A binder for this site on axonemal dynein assembly factor 5 from Ascaridoidea had to meet a mixed surface, where acidic and hydroxyl-bearing side chains lay among aliphatic and aromatic ones. The problem was where to offer polar partners and where to offer hydrocarbon. All structures and effects on binding described here came from computation, not experiment.

Target sequence: MSELNIKTVTEWKALSSESLQNVLEKMTKELANKFSFSDVDVDTRKELSNLFSEYFCESSPALRRIIICCVRILARDSRHIEQLLSEKLSKYIIRSALLSDDDFPFDWDVLIEAEMCLINALFNCSSMREIFQ

Starting antibody Fv: VH: QVQLQQSGAEVMKPGASVKISCKGTGYTDDEYHVEWVKQRPGHGLERIGEIHFSLQIPNYNEKFRGKATFTADKSSKTAYMQLSSLTSEDSAVYYCARSKRKNPEEKYWGQGTSVTVSS VL: DVLMTQTPLSLPVSLGDQASISCRSSQSLLASGGNAQLEWYLQKPGQSPKLLIYKASNRASGVPDRFSGSGSGTDFTLKISRVEAEDLGVYYCFQREHLPYTFGGGTKLEIK

Predicted complex (target, then binder):
Amino acid sequence: MSELNIKTVTEWKALSSESLQNVLEKMTKELANKFSFSDVDVDTRKELSNLFSEYFCESSPALRRIIICCVRILARDSRHIEQLLSEKLSKYIIRSALLSDDDFPFDWDVLIEAEMCLINALFNCSSMREIFQ
Amino acid sequence: QVQLQQSGAEVMKPGASVKISCKGTGYTDDEYHVEWVKQRPGHGLERIGEIHFSLQIPNYNEKFRGKATFTADKSSKTAYMQLSSLTSEDSAVYYCARSKRKNPEEKYWGQGTSVTVSS
Amino acid sequence: DVLMTQTPLSLPVSLGDQASISCRSSQSLLASGGNAQLEWYLQKPGQSPKLLIYKASNRASGVPDRFSGSGSGTDFTLKISRVEAEDLGVYYCFQREHLPYTFGGGTKLEIK
């Protein structure tokens, strides 16, 4: 099982969108029943947020959905959640949960995942609650 | 200068397997993907899939799953595609291409490998 | 799979003419960052394909400025302002937004 650490996230920066989707699908299945992420440090969370924001910009609906799924799983643990939920990534997730936005591509599966992710984020992250107000 | 050299033409019998090589020169990094493309006479281009060279993560178009298998040898800077259970529909020119997500302005192609499946 | 439809199938021209090639996708190629994930390739006779345009409108390295791409969403155009002999061959559009990534059927640019 690949560990989620700064070395792993650095390796992912060189992946194609197709390859990252494959890696994240595997990782989210492995983490499906995990609720504590104390082994994922602050620097790893920051780099993951940057990586997700970059890929989200140029990604297919399938990749956007799996990125959001990964964020939703990690957001089960409130520790250092604000380092993962950067302003940029948070705005992408919020926009994905909207039914209409002319400048932002719509997808039902992405919307559903984004709404589930926001539930976790709003419960566990005060900075996210501030963005919603 | 980046160059991709593919293995030579192959004439094969139905049911056989063939392995095409794609050797890279002119670069030192291994953080790229090798894509594979099929061109049948009169049928244009079809993307088969890709492999991440360093991490050896293959991604296939579902149409080619079970037909094509990608591997890579980091020490020789060579990517491979094996085609199994050959039929006349596999007769084509096969190209490899090197690409990087962060450098979309550059894409390098091999010269092509002709595979002919005869009865 | 996303269907990529090119028109015309064959485009005869005189040297120095302007040429225009159309590509239409069955689904939007717009990515979240606002760029369309469409590429144009030229395959000259007996050669491998060569990248001309990426993200609908950006010229690849070493591609002359007489080549320009435009369009968004589902409708895309490649223009050649003054056709030269080295431009002859088959032009393909290619989408990189929806898996599996797919090519158009091609447009042959040839001399009258």

Numbering runs sequentially along each chain. Antibody residues carry VH or VL, and unprefixed residues belong to the target. Each candidate was built on, and compared with, the best design so far, called the template.

## Candidate 1: VH 52 and VL 98

The replacements were VH H52->R + VL H98->Y. VH H52, in CDR-H2, lay against L15, while VL H98, in CDR-L3, only grazed P61. For binding to the target, the pair was predicted to be very harmful. No reliable pose emerged, so the cause remained uncertain, although a long, charged arginine may have suited the nonpolar L15 poorly.

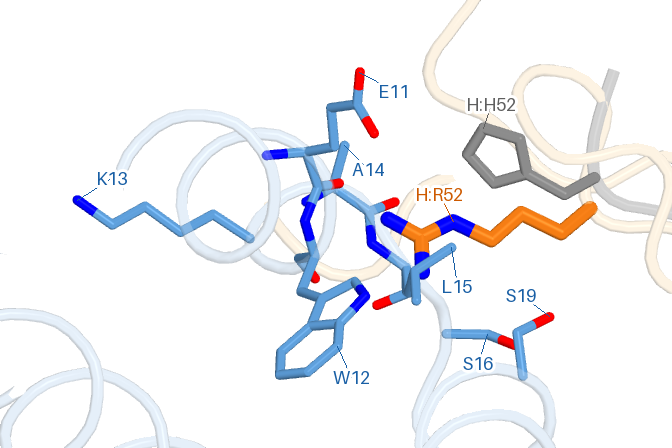
VH H52->R, laid onto the template's pose near A14 and L15, with the old side chain gray, the new one orange and target residues blue. Here and below, any dashes link polar atoms that lie close in one sampled model; the text goes by what most predictions agree on, which may be fewer bonds.

## Candidate 2: VL 32

VL S32->L replaced a CDR-L1 serine that touched F56, C57, F104 and P105 and hydrogen-bonded to R64 and the F56 backbone. This binder was predicted to bind more strongly and became the template. Leucine gave up those two bonds, kept the neighbors and a backbone bond to C57, and reached Y92, while VL G33 lost its own bond to C57. Filling a largely nonpolar pocket apparently outweighed the lost hydrogen bonds.

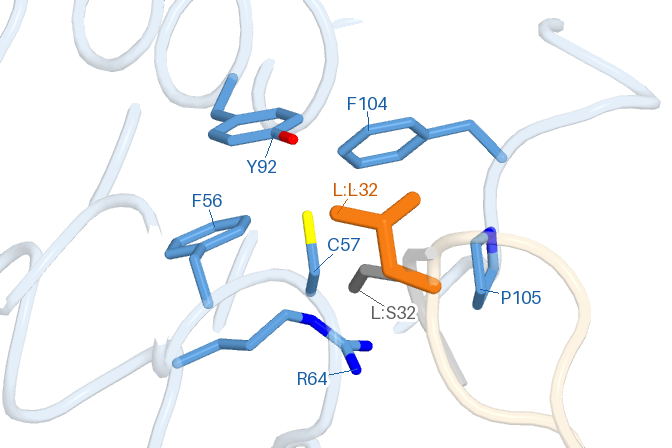
VL S32->L among F56, C57, R64, Y92, F104 and P105.

## Candidate 3: VH 52 and VL 33

In VH H52->F + VL G33->N, the histidine had rested on L15 and the glycine had no steady contact. Per the model, the pair probably enhanced recognition, and both were carried forward. Phenylalanine covered A14 as well as L15, and asparagine lay against C57, restoring the backbone bond. VH R101 also reached A14, though VL L32 lost Y92. A nonpolar ring plausibly suited this patch, but either replacement could have supplied the gain.

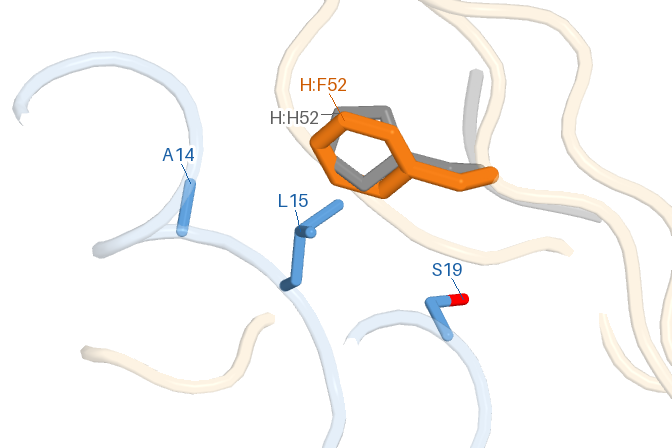
VH H52->F beside A14, L15 and S19.

## Candidate 4: VH 102 and VL 32

VH K102->I + VL L32->I changed a CDR-H3 lysine touching K13 and the leucine in the F56 pocket. Predicted affinity held roughly steady, and the template stayed. VH I102 made no lasting contact, whereas VL I32 kept all of leucine's, suggesting that the pocket tolerated different branching.

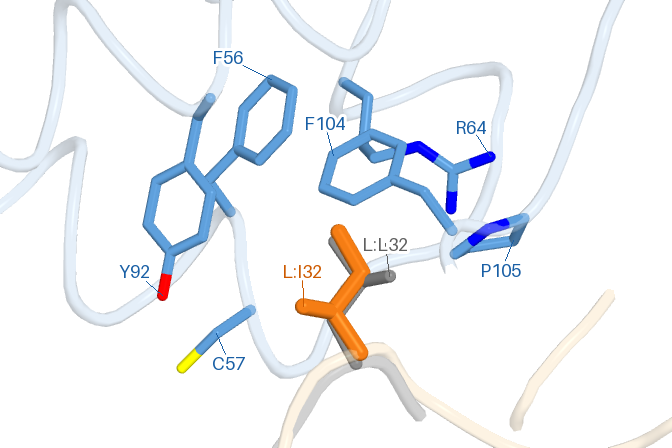
VL L32->I among F56, C57, F104 and P105.

## Candidate 5: VH 57 and VL 32

VH I57->V + VL L32->G shortened two side chains, the first touching L15 and N22, the second F56, C57, F104 and P105. The combination was computed to be harmful to binding. Valine traded L15 for V23, and glycine retained only the backbone bond to C57. Emptying the pocket was the likelier cause, though valine may have contributed.

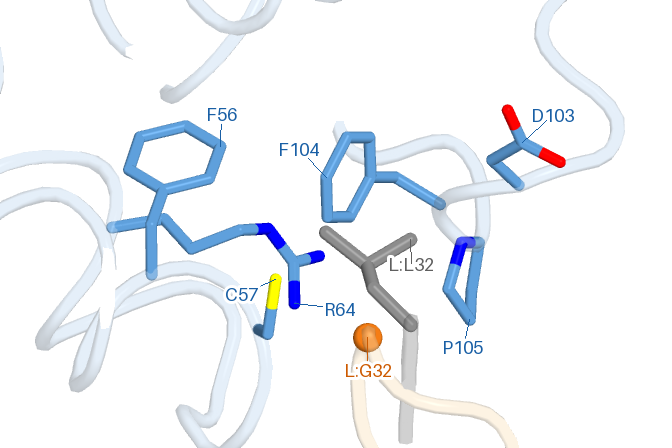
VL L32->G near F56, C57, F104 and P105.

## Candidate 6: VH 101 and VL 32

VH R101->Y + VL L32->E replaced the pocket leucine and a CDR-H3 arginine that touched A14, L15 and Y55 and formed salt bridges with E54 and E58. This binder was expected to bind more weakly than the template. Tyrosine hydrogen-bonded to E58 but could not form salt bridges, although VH K102 gained one with E54. Glutamate paired with R64 while losing F56 and P105. The new ion pairs evidently did not cover the losses, perhaps because burying a carboxylate among nonpolar groups is costly.

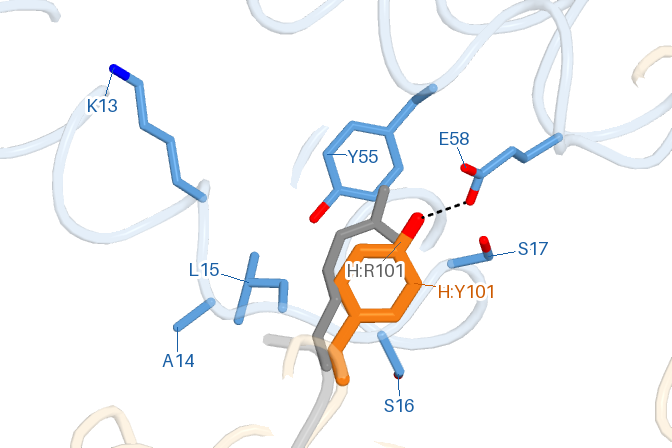
VH R101->Y near L15, S16, Y55 and E58.

## Candidate 7: VL 31 and VL 97

In VL A31->V + VL E97->L, the alanine had touched E58, and the CDR-L3 glutamate had only brushed E58, S59 and S60. Per the model, recognition probably improved, and both replacements entered the template. Valine stayed against E58 and leucine settled on S60. VL Q37 gained a bond to the E58 backbone and VL L32 regained Y92, while VH I57 lost N22. Removing a negative charge near E58 may have helped, but neither replacement was tested alone.

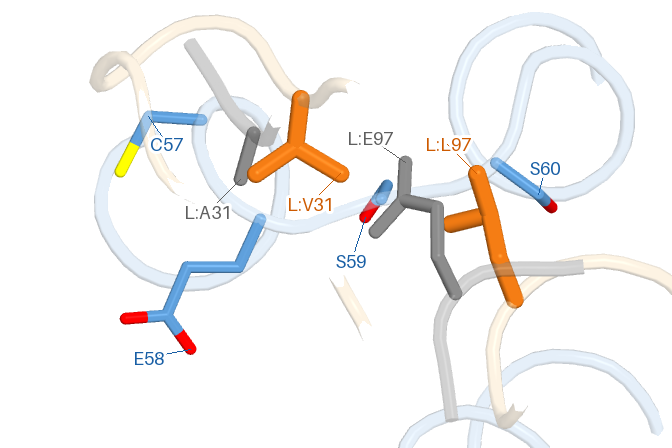
VL E97->L + VL A31->V beside E58, S59 and S60.

## Candidate 8: VH 59 and VL 32

VH N59->H + VL L32->M altered the pocket leucine and a CDR-H2 asparagine that touched E18 and hydrogen-bonded to S19 and N22. Modelled affinity was about unchanged, so neither was kept. Histidine hydrogen-bonded to E18 instead, and methionine exchanged P105 for R95. Each seemed to offer comparable chemistry, polar at one site and hydrophobic at the other.

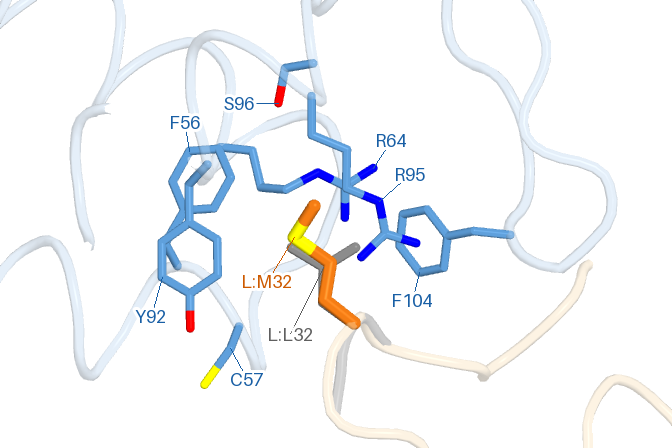
VL L32->M among F56, C57, Y92, R95 and F104.

## Candidate 9: VL 31 and VL 101

VL V31->T + VL Y101->L changed the valine against E58 and a CDR-L3 tyrosine that skimmed S17 and E18. For predicted binding, the pair was essentially inconsequential. Threonine kept E58 and leucine hardly reached E18, while VH H33 and VL Q37 each lost a bond to the target's backbone. Threonine's valine-like shape and the tyrosine's marginal role probably explained the tolerance.

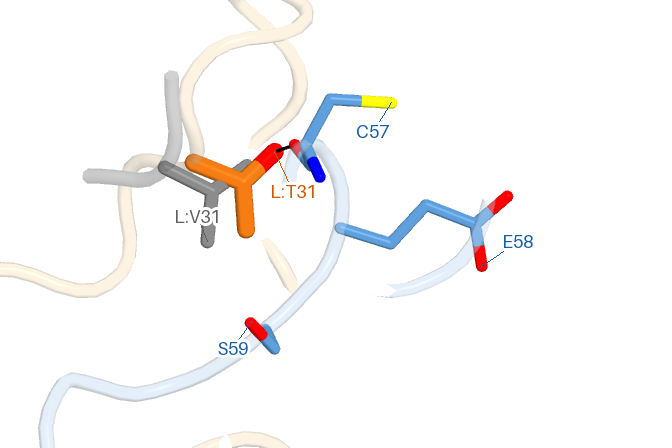
VL V31->T beside C57, E58 and S59.

## Candidate 10: VH 33 and VH 59

VH H33->Y + VH N59->Y replaced two hydrogen-bonding residues. The CDR-H1 histidine touched L15 and bonded to S16 and S19, and the asparagine bonded to S19 and N22. This binder was computed to bind more weakly. Both tyrosines still touched the target, but those bonds all vanished, as did one from the VH P58 backbone to N22. The larger rings probably could not reproduce the geometry of this polar network.

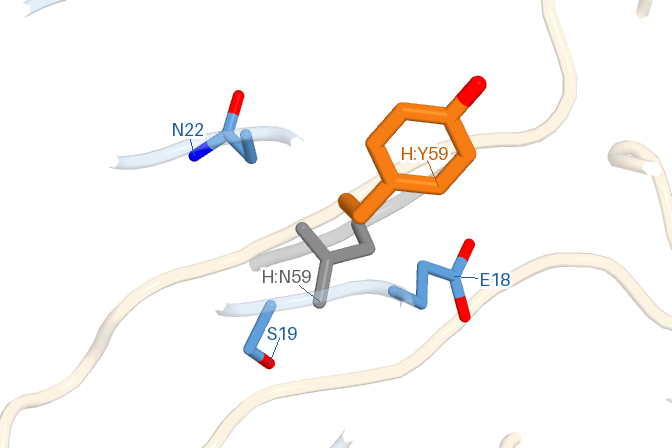
VH N59->Y beside E18, S19 and N22.

## Candidate 11: VL 32

VL L32->F acted alone on the leucine touching F56, C57, Y92, F104 and P105. Per the model, it probably left recognition intact, and leucine was retained. The ring added R64 and R95 but lost P105. The pocket apparently accepted extra bulk without rewarding it.

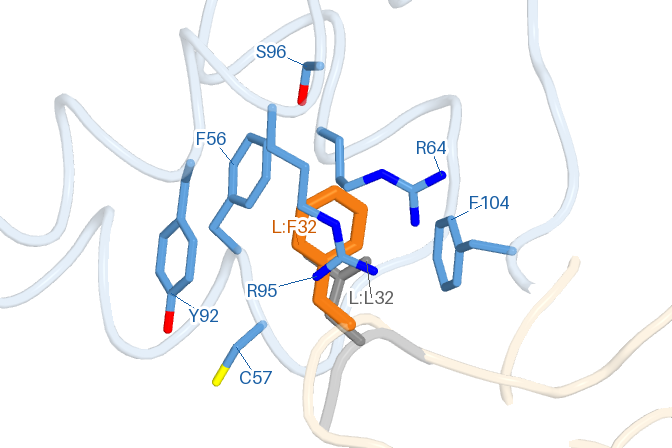
VL L32->F among F56, R64, Y92, R95 and F104.

## Candidate 12: VH 55 and VH 59

In VH L55->Y + VH N59->F, the CDR-H2 leucine had rested on E11, and the asparagine had bonded to S19 and N22. Predicted affinity declined. Tyrosine gained a hydrogen bond to E11, while phenylalanine lay against E18, S19 and N22 without bonding. Together with candidates 8 and 10, this suggested that VH 59 needed to keep a hydrogen bond, though it was never changed alone.

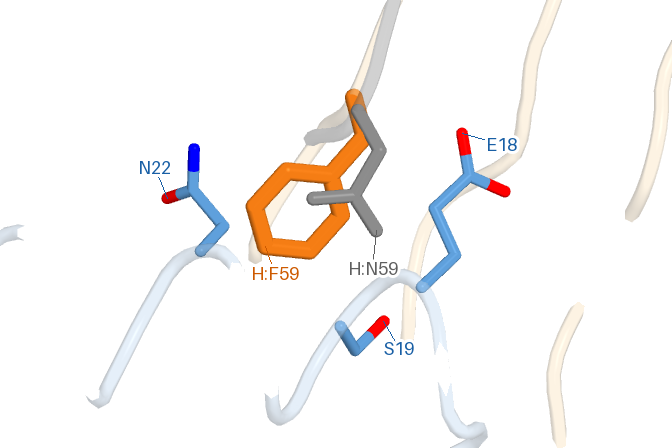
VH N59->F beside E18, S19 and N22.

## Candidate 13: VH 55

VH L55->F changed only the leucine against E11. It was predicted to matter little for binding and was not adopted. Phenylalanine kept E11 and added L15, a contact with no evident benefit. This tolerance of a ring lent some support to blaming VH F59 in candidate 12.

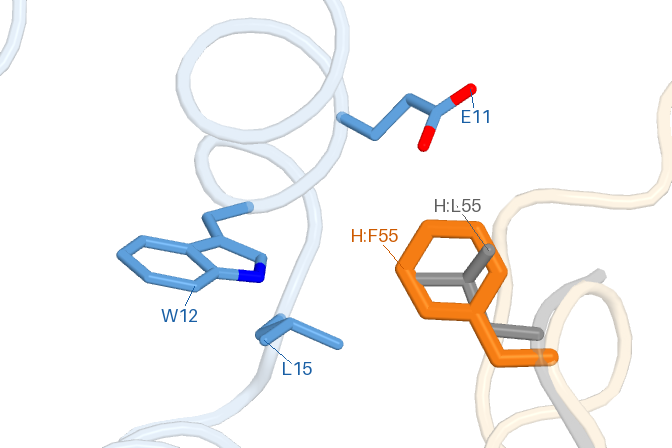
VH L55->F near E11, W12 and L15.

## Candidate 14: VH 102

VH K102->S shortened a lysine that now scarcely reached K13. This binder was expected to bind about as strongly as the template. Serine made no stable contact, and VH R101 slipped off L15. As in candidate 4, the lysine appeared dispensable.

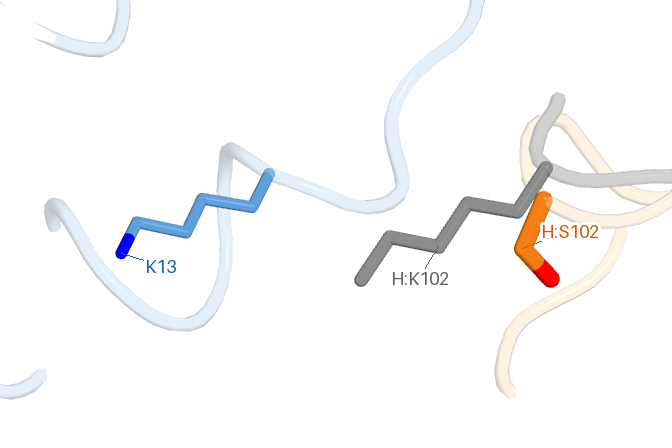
VH K102->S near K13.

## Candidate 15: VH 101 and VL 97

VH R101->H + VL L97->H replaced the leucine on S60 and the arginine that touched A14 and L15, bonded to Y55 and paired with E54. Per the model, recognition probably stayed much the same. VH H101 lost the salt bridge but bonded to Y55 and the L15 backbone. VL H97 touched S60 and P61, while VL N33 lost its backbone bond to C57. Unless the effects cancelled, neither arginine's charge nor leucine's hydrophobicity was essential.

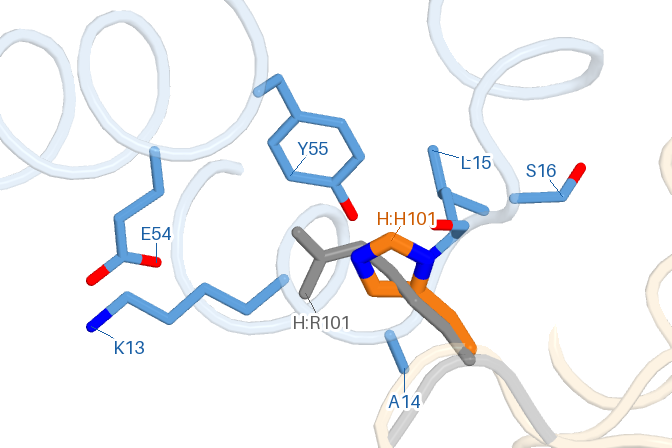
VH R101->H near L15, E54 and Y55.

## What the predictions favored

The best design was candidate 7, carrying VH H52->F + VL A31->V + VL S32->L + VL G33->N + VL E97->L. It had a confidently modelled interface and was predicted to bind far better than the start.

Its sequence: VH: QVQLQQSGAEVMKPGASVKISCKGTGYTDDEYHVEWVKQRPGHGLERIGEIFFSLQIPNYNEKFRGKATFTADKSSKTAYMQLSSLTSEDSAVYYCARSKRKNPEEKYWGQGTSVTVSS VL: DVLMTQTPLSLPVSLGDQASISCRSSQSLLVLNGNAQLEWYLQKPGQSPKLLIYKASNRASGVPDRFSGSGSGTDFTLKISRVEAEDLGVYYCFQRLHLPYTFGGGTKLEIK

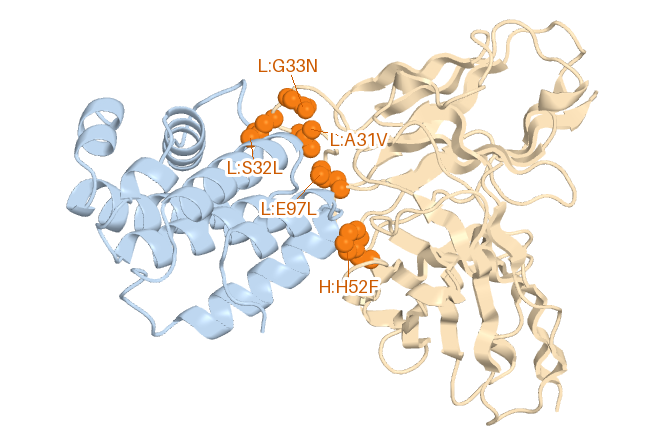
The final complex, with the target pale blue, the binder pale orange and side chains differing from the start as orange spheres.

The clearest predicted preference was for a sizeable hydrophobic side chain at VL 32, against F56, C57, Y92 and F104. Leucine sufficed, and isoleucine, methionine and phenylalanine appeared comparable. Paired replacements also pointed to phenylalanine at VH 52 over A14 and L15, asparagine at VL 33 beside C57, and uncharged residues at VL 31 and VL 97 near E58 and S60.

Around S16, S19 and N22, the predictions favored keeping compact hydrogen-bonding residues at VH 33 and VH 59. Arginine or histidine served at VH 101, each bonding to Y55. VH R47 and VL K55 supplied salt bridges to E18 and E58 but were never varied, while VH 55 and VH 102 offered no gain.

The replacements to avoid, all inferred from pairs, were arginine at VH 52, glycine or glutamate at VL 32, tyrosine at VH 33 or VH 101, and tyrosine or phenylalanine at VH 59.